Nanobody design against an alphaproteobacterial chitooligosaccharide deacetylase

Target sequence: MAEPPSDGASPLTGRVLLVSSAADIVLRPHEVILTFDDGPKPGTTDSIVKTLNAYGVKATFLMVGSMALRHPDIVRSVFLSGNTVGTHTFDHQDLSKLDPDAALDDIQRGEDAVRKALAPIGAEPSPFFRFPYLAQTKVLRADLTLSGRIALGAQLDSDDYFTSTPDRLLRRILKGLDRTGSGIILMHDIHARTAKMLPDLLQELEARGYTVVQLVYRDAPFLGVPLRTATNGTR

Starting nanobody: QVQLVESGGGLVQPRGSLRLSCAASGFTDDIFLMSWYRQAPGKEREMVSTITTVTGSTNYSDSVKGRFTISRDNAKNTVYLHMNSLKPEDTAVYYCNAITFDGDPWGQGTQVTVSS

A model of the two together, with the target as the first chain:
Amino acid sequence: MAEPPSDGASPLTGRVLLVSSAADIVLRPHEVILTFDDGPKPGTTDSIVKTLNAYGVKATFLMVGSMALRHPDIVRSVFLSGNTVGTHTFDHQDLSKLDPDAALDDIQRGEDAVRKALAPIGAEPSPFFRFPYLAQTKVLRADLTLSGRIALGAQLDSDDYFTSTPDRLLRRILKGLDRTGSGIILMHDIHARTAKMLPDLLQELEARGYTVVQLVYRDAPFLGVPLRTATNGTR
Amino acid sequence: QVQLVESGGGLVQPRGSLRLSCAASGFTDDIFLMSWYRQAPGKEREMVSTITTVTGSTNYSDSVKGRFTISRDNAKNTVYLHMNSLKPEDTAVYYCNAITFDGDPWGQGTQVTVSS
Repeated sequence: MAEPPSDGASPLTGRVLLVSSAADIVLRPHEVILTFDDGPKPGTTDSIVKTLNAYGVKATFLMVGSMALRHPDIVRSVFLSGNTVGTHTFDHQDLSKLDPDAALDDIQRGEDAVRKALAPIGAEPSPFFRFPYLAQTKVLRADLTLSGRIALGAQLDSDDYFTSTPDRLLRRILKGLDRTGSGIILMHDIHARTAKMLPDLLQELEARGYTVVQLVYRDAPFLGVPLRTATNGTR
Repeated sequence: QVQLVESGGGLVQPRGSLRLSCAASGFTDDIFLMSWYRQAPGKEREMVSTITTVTGSTNYSDSVKGRFTISRDNAKNTVYLHMNSLKPEDTAVYYCNAITFDGDPWGQGTQVTVSS
């Protein structure tokens, strides 16, 4: 084991990475960020959150707006469990096939849906966003950056949406991670295979000396002092 | 719905052994993770051991490593905690927990008391 967590929590619990832009997302060797697209979905999202809690780690959930409207209680539960909540359009359209104004409207609709789900607990979605299919245009990327949104890519795409056993999915992720040594892992919290595989992934990450870094948005203060938050992660 | 029933607790002398059982019933194919937790009087509930369902990988808190062993009998849908070299500090109510597709049920708990 490379180093126990600083506060006596799980060895898997990594640092909180406070970012204001995509350029701030810099990982050390053996650091991963867990990300889940397309939720929330009853059962699978719920079990993923409970698994993360059992291992003392936090992840980033990039939610589809229409799903957030159907399951606002799960949106709030994900947030209250200390995870980072961002967005993934309103209805998972390929934005590169829309005219730019329609694409921006869809992104806004997605954010508004997640905001509505979080409003009862006084919370806001983070500006983290991932393009469906990772399909984007140069114009749209620029517009997102100028509006303060942070588009996430992935260093390791799990391909968990293809039919496979949980064990095969696990092995694919671990083999990919052997090559990258760190990075953002793209998964989807709408698949039972992903939820069933996740405990074994976390066990393997711990055994291999990885830590799970939590991505957290920090406003770039204009006049203020940066806030050090006692965020969703353990310190 | 998954239901969990613990058994096997009791009073034991220091350096003694016990085996706890957690029998799962209901939709057990929906179980993703099984765990043992414990709670001593006046303390927070803490993880003791976990066992995964896909590969059967096990994990232990530092306080029990080398003394406790978790195992699983899939035919009986039962998880065991084999406790050896028991210490007074192991005195607690032991709880079984599962993470499932349809919730994360807890058992009722079984008392383990290690006399001094």

The site on the deacetylase was mostly helical. It took in T44, S47, K50, T51, A54 and Y55 with the loop residue G43, a patch around P166 and D167, and a stretch from A192 to E206. Both chains are numbered sequentially, with no antibody scheme. All structures and outcomes were computed rather than measured.

At the start, the binder's CDR1 lay against target S47, Y55, A195, K196 and P199. CDR2 covered P166 and D167 and hydrogen-bonded to D200, Q203 and E206, while CDR3 met the stretch from G43 to T51. Each step was made on, and compared with, the incumbent, meaning the best design so far.

In step 1, D104R was predicted to be strongly unfavorable for binding. The binder's D104, in CDR3, had formed a salt bridge with target K50, and with arginine there the complex could not be modelled reliably. Setting one positive charge beside another was the likely problem.

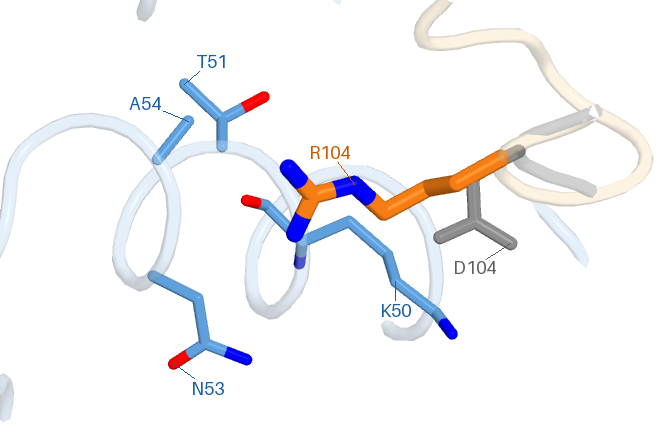
D104R overlaid on the earlier pose near target K50, T51, N53 and A54, with the old side chain gray, the new one orange and target residues blue. These views use one predicted model apiece and draw its polar contacts as dashes; the text follows the consensus of the predictions, so the two can differ.

From what the model said, F32D in step 2 likely diminished binding greatly. F32, in CDR1, had rested against target S47, A195 and K196, and the variant had no dependable placement. Aspartate may have lost the ring's contact while adding a charge that was costly to bury.

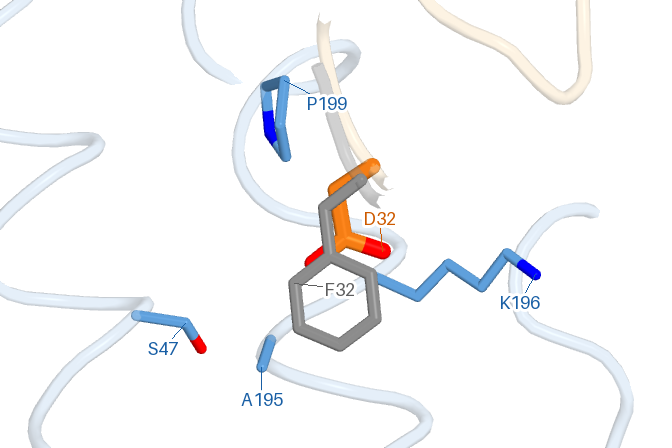
F32D overlaid on the earlier pose near target S47, A195, K196 and P199.

Carrying T55H in step 3, the binder was expected to attach much less firmly. T55, in CDR2, had sat against target D200 and hydrogen-bonded to it. No trustworthy complex emerged with histidine, whose ring was perhaps too bulky to stand in for a short hydroxyl side chain.

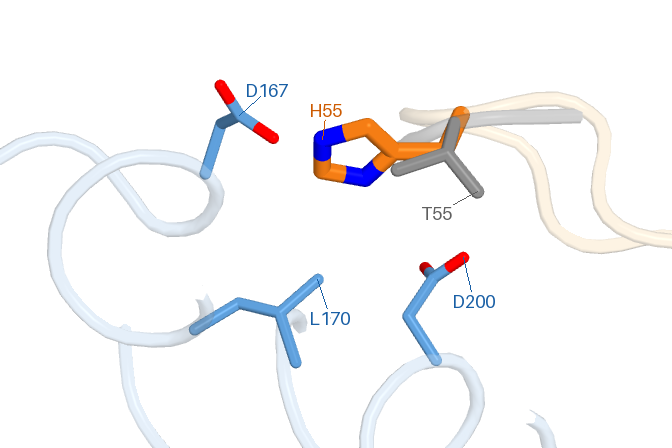
T55H overlaid on the earlier pose near target D167, L170 and D200.

Step 4 made two changes, M34Y and T55S, and the predicted outcome was a steep decline. M34, in CDR1, had no steady contact with the target, whereas T55 bonded to D200. The variant's position was uncertain. Serine kept a hydroxyl and tyrosine added bulk, but this step alone could not separate their effects.

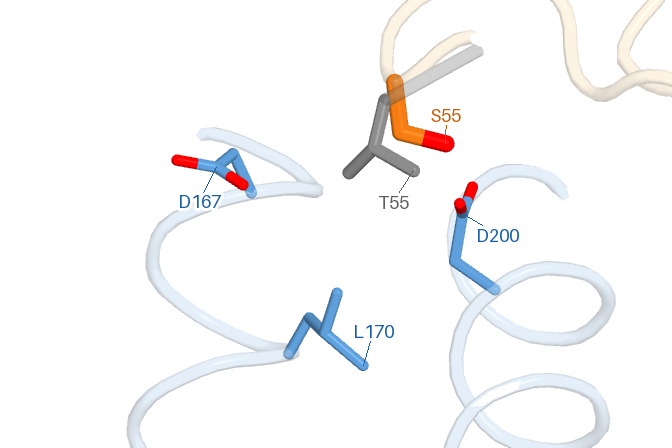
T55S overlaid on the earlier pose near target D167, L170 and D200.

In step 5, F32L was computed to be highly unfavorable. The phenylalanine's contacts with target S47, A195 and K196 gave way to an unresolved binding arrangement. Leucine is greasy but smaller and branched, so hydrophobic character alone did not seem to satisfy this position.

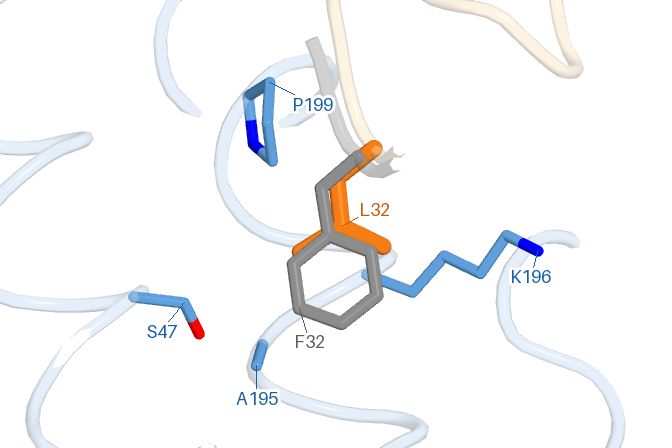
F32L overlaid on the earlier pose near target S47, A195, K196 and P199.

According to the model, D104N in step 6 likely enhanced binding, and it became the incumbent. Asparagine still lay against target K50, although the salt bridge was gone. The contacts did not explain the gain, but they suggested that this position could do without a negative charge.

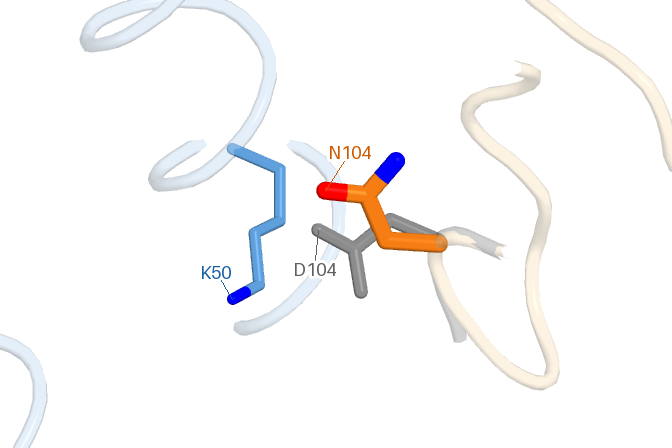
D104N beside target K50.

With V54A in step 7, the binder was predicted to hold on far less firmly. V54, in CDR2, had nestled among target P166, D167 and K196, and the alanine variant could not be placed with confidence. A lone methyl group probably left too much of that space empty.

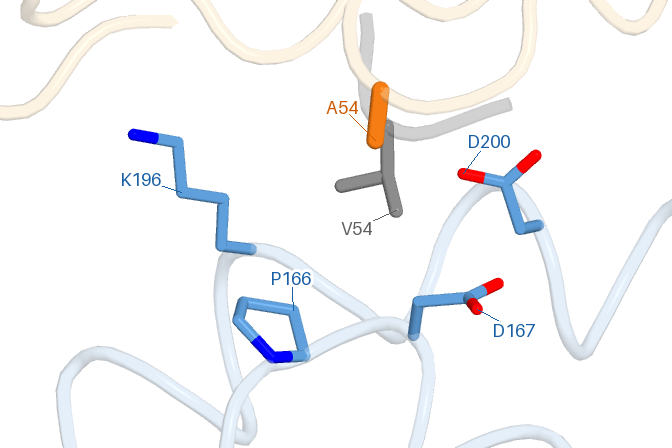
V54A overlaid on the earlier pose near target P166, D167, K196 and D200.

Step 8 introduced V54P, and the modelled result was a large decline. The binder adopted a different pose, in which proline merely grazed target L223, in place of valine's contacts with P166, D167 and K196. Proline restricts the backbone and lacks an amide hydrogen, either of which may have upset CDR2.

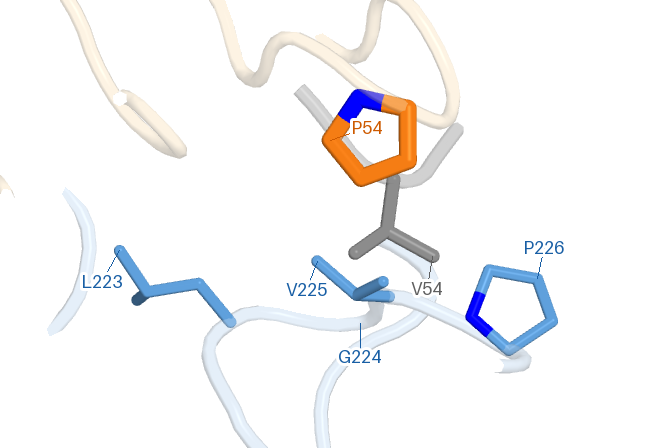
V54P near target L223, G224, V225 and P226, with the old binder overlaid on the new pose.

In step 9, V54Y was predicted to be very unfavorable. No reliable complex was found, and tyrosine was plausibly too large for the space by target P166, D167 and K196. Together, the three substitutions suggested a close fit to valine's size and shape.

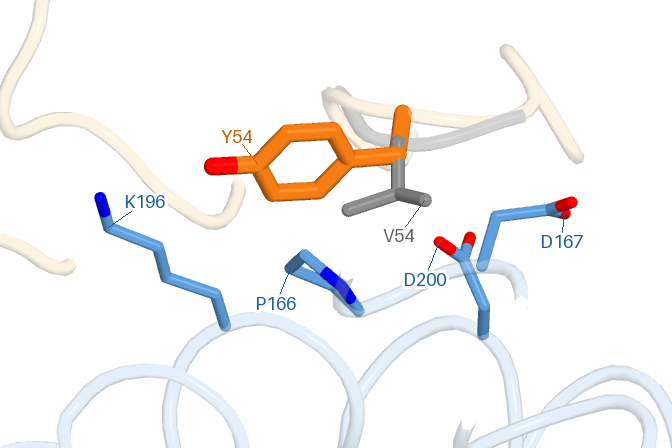
V54Y with target P166, D167, K196 and D200.

The model indicated that I99V with N104D, in step 10, likely weakened binding a great deal. I99, in CDR3, had lain along target S47, K50 and T51, with N104 also against K50, and the variant had no convincing placement. Returning to aspartate undid the earlier gain and valine may have shortened a useful contact, but their shares of the loss were unknown.

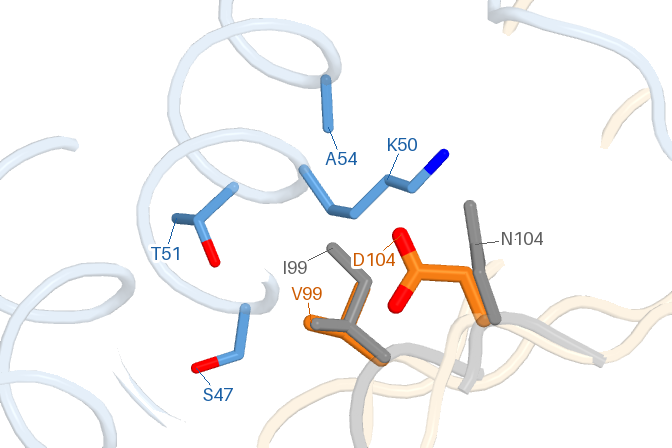
I99V and N104D overlaid on the earlier pose near target S47, K50, T51 and A54.

Carrying F32N in step 11, the binder was expected to attach more firmly, and this change joined D104N in the incumbent. Where phenylalanine had only leaned on the target, asparagine hydrogen-bonded to S47 and K196 while staying against K196. The backbone of binder I31 also gained a bond to K196, and F101 reached A195, though I99 lost touch with T51. A neutral amide seemed to suit these polar neighbors, offering bonds that leucine could not make without the charge of aspartate.

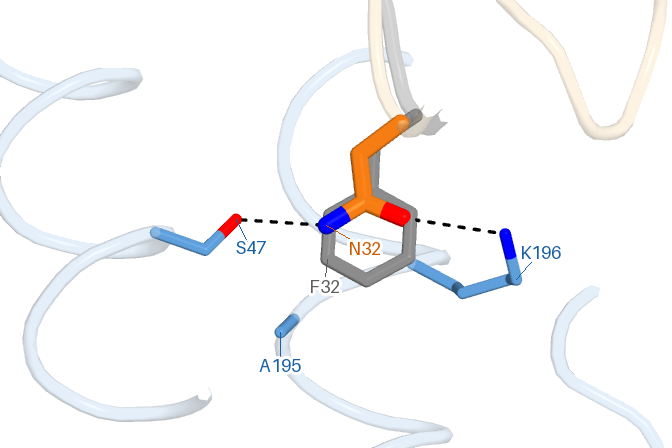
F32N with target S47, A195 and K196.

Step 12 combined I99L and F101S, and the computed outcome was a sharp decline. Leucine kept the contacts with target S47 and K50 and added T51. F101, in CDR3, had covered T44, A192, A195 and K196, whereas serine only brushed G43 and S47. The backbones of binder V54 and T55 gained bonds to D200, but N32 lost its bond to K196 and L33 left Y55. Neither change could be singled out from this pair.

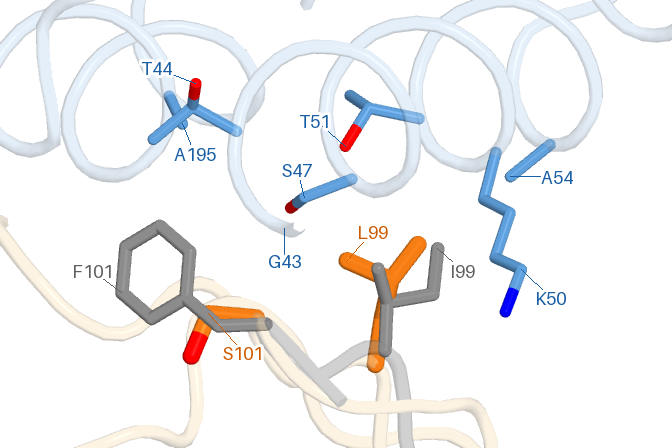
F101S and I99L with target G43, T44, S47, K50, T51, A54 and A195.

In step 13, I31L with L33V was predicted to be strongly unfavorable. In CDR1, the backbone of I31 had bonded to target K196, and L33 had rested on P199. The variant could not be positioned reliably. Valine may have fallen short of the target, or leucine may have shifted the loop.

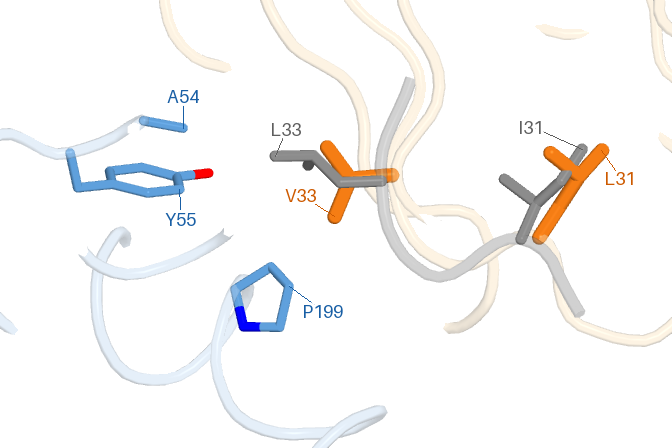
L33V and I31L overlaid on the earlier pose near target A54, Y55 and P199.

From what the model said, T55S in step 14 likely had little effect on binding, and the incumbent stayed. Serine kept the hydrogen bond to target D200 without threonine's additional snug contact, so the hydroxyl appeared to matter more than the methyl. This pointed to M34Y as the trouble in step 4, although the background had since changed.

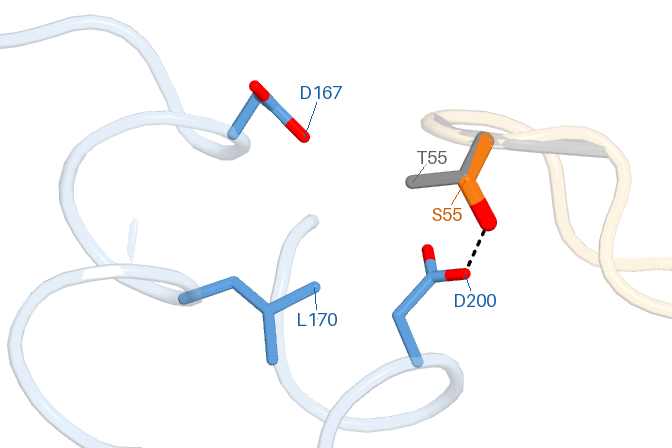
T55S with target D167, L170 and D200.

With D29T and F101N in step 15, the binder was predicted to attach more firmly, and both entered the incumbent. T29, in CDR1, kept the backbone bond that aspartate had made to target K196. N101 made only glancing contact with G43, T44, S47, A192 and A195, where phenylalanine had sat closely against the target. Meanwhile binder N32 settled against A195, the V54 and T55 backbones bonded to D200, and L33 left Y55. A small reseating may have helped, but the D200 bonds had also appeared in step 12, and neither change was tested alone.

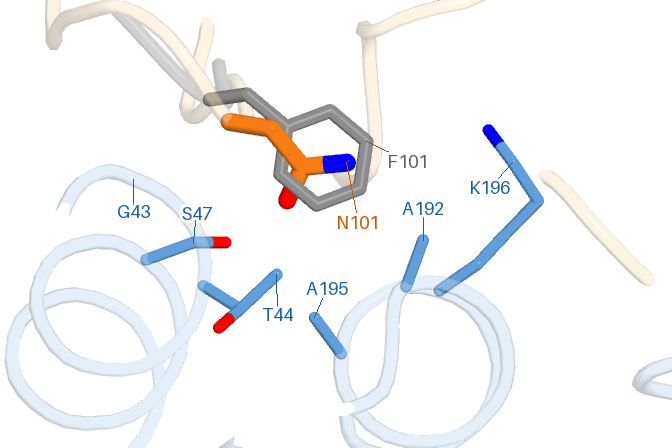
F101N with target G43, T44, S47, A192, A195 and K196.

Step 16 made the change N32D, and the predicted outcome was a decline. Aspartate kept the hydrogen bond to target S47 and the contacts with A195 and K196, but traded the hydrogen bond to K196 for a salt bridge. Binder T53 also came against K196. As may have happened in step 2, the cost of stripping water from a carboxylate perhaps outweighed any attraction to the lysine.

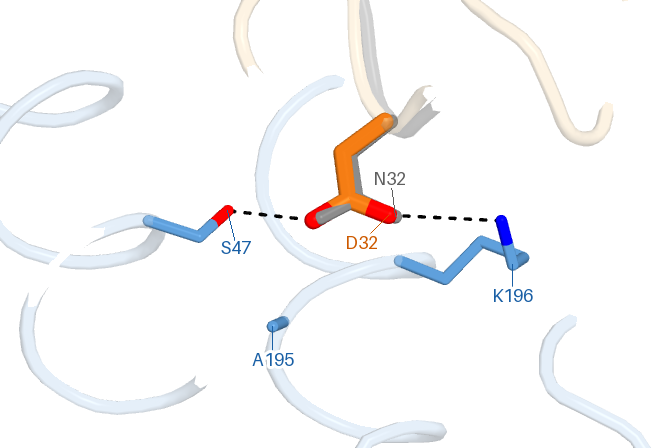
N32D with target S47, A195 and K196.

In step 17, I99L was computed to be highly unfavorable. Leucine added target T51 to isoleucine's contacts with S47 and K50, while binder N32 lost contact with A195. These modest shifts did not account for so large a drop, though leucine's different branching may have fitted the helix poorly. The result suggested that I99L could have been enough to cause the decline in step 12.

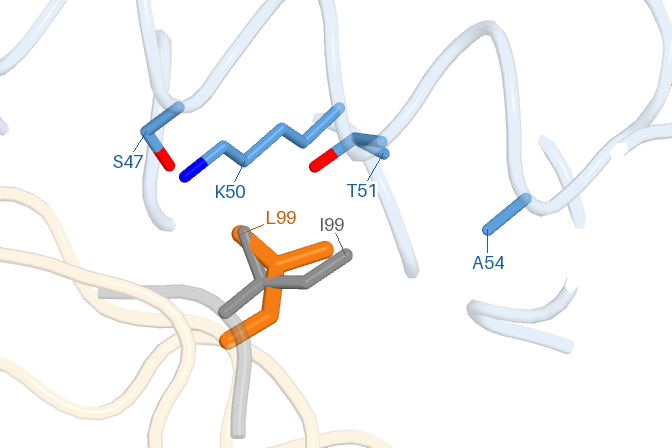
I99L with target S47, K50, T51 and A54.

The best design overall was the incumbent from step 15, carrying D29T, F32N, F101N and D104N. It was predicted to bind far better than the starting nanobody, with a confidently modelled interface.

Final nanobody: QVQLVESGGGLVQPRGSLRLSCAASGFTTDINLMSWYRQAPGKEREMVSTITTVTGSTNYSDSVKGRFTISRDNAKNTVYLHMNSLKPEDTAVYYCNAITNDGNPWGQGTQVTVSS

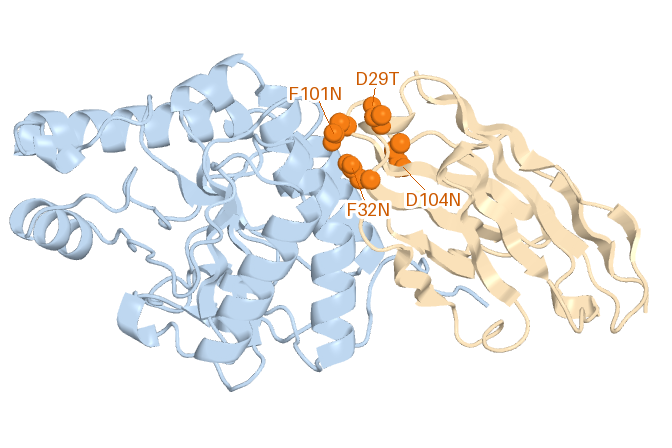
The final complex, with the target pale blue, the binder pale orange and side chains that differ from the start shown as orange spheres.

The predictions favored a binder anchored around target K196 and D200. On the K196 side, CDR1 supplied backbone hydrogen bonds from positions 29 and 31, a neutral amide at 32 to bridge S47 and K196, and leucine at 33 against P199. On the D200 side, CDR2 did best with valine at 54 and a small hydroxyl side chain, threonine or serine, at 55. T52 also bonded to D200, and S57 and T58 to Q203, though none of these was varied. Along the helix bearing S47 and K50, the model preferred isoleucine at 99 and asparagine at 104. An aromatic ring at 101 was dispensable, at least when asparagine there accompanied D29T.

The predictions argued against arginine at 104, aspartate or leucine at 32, alanine, proline or tyrosine at 54, histidine at 55 and leucine at 99. M34Y, I99V and the I31L and L33V pair were suspect, but were seen only in combination. At both 32 and 104, the model favored a neutral amide over an aspartate that formed a salt bridge with the target's lysine.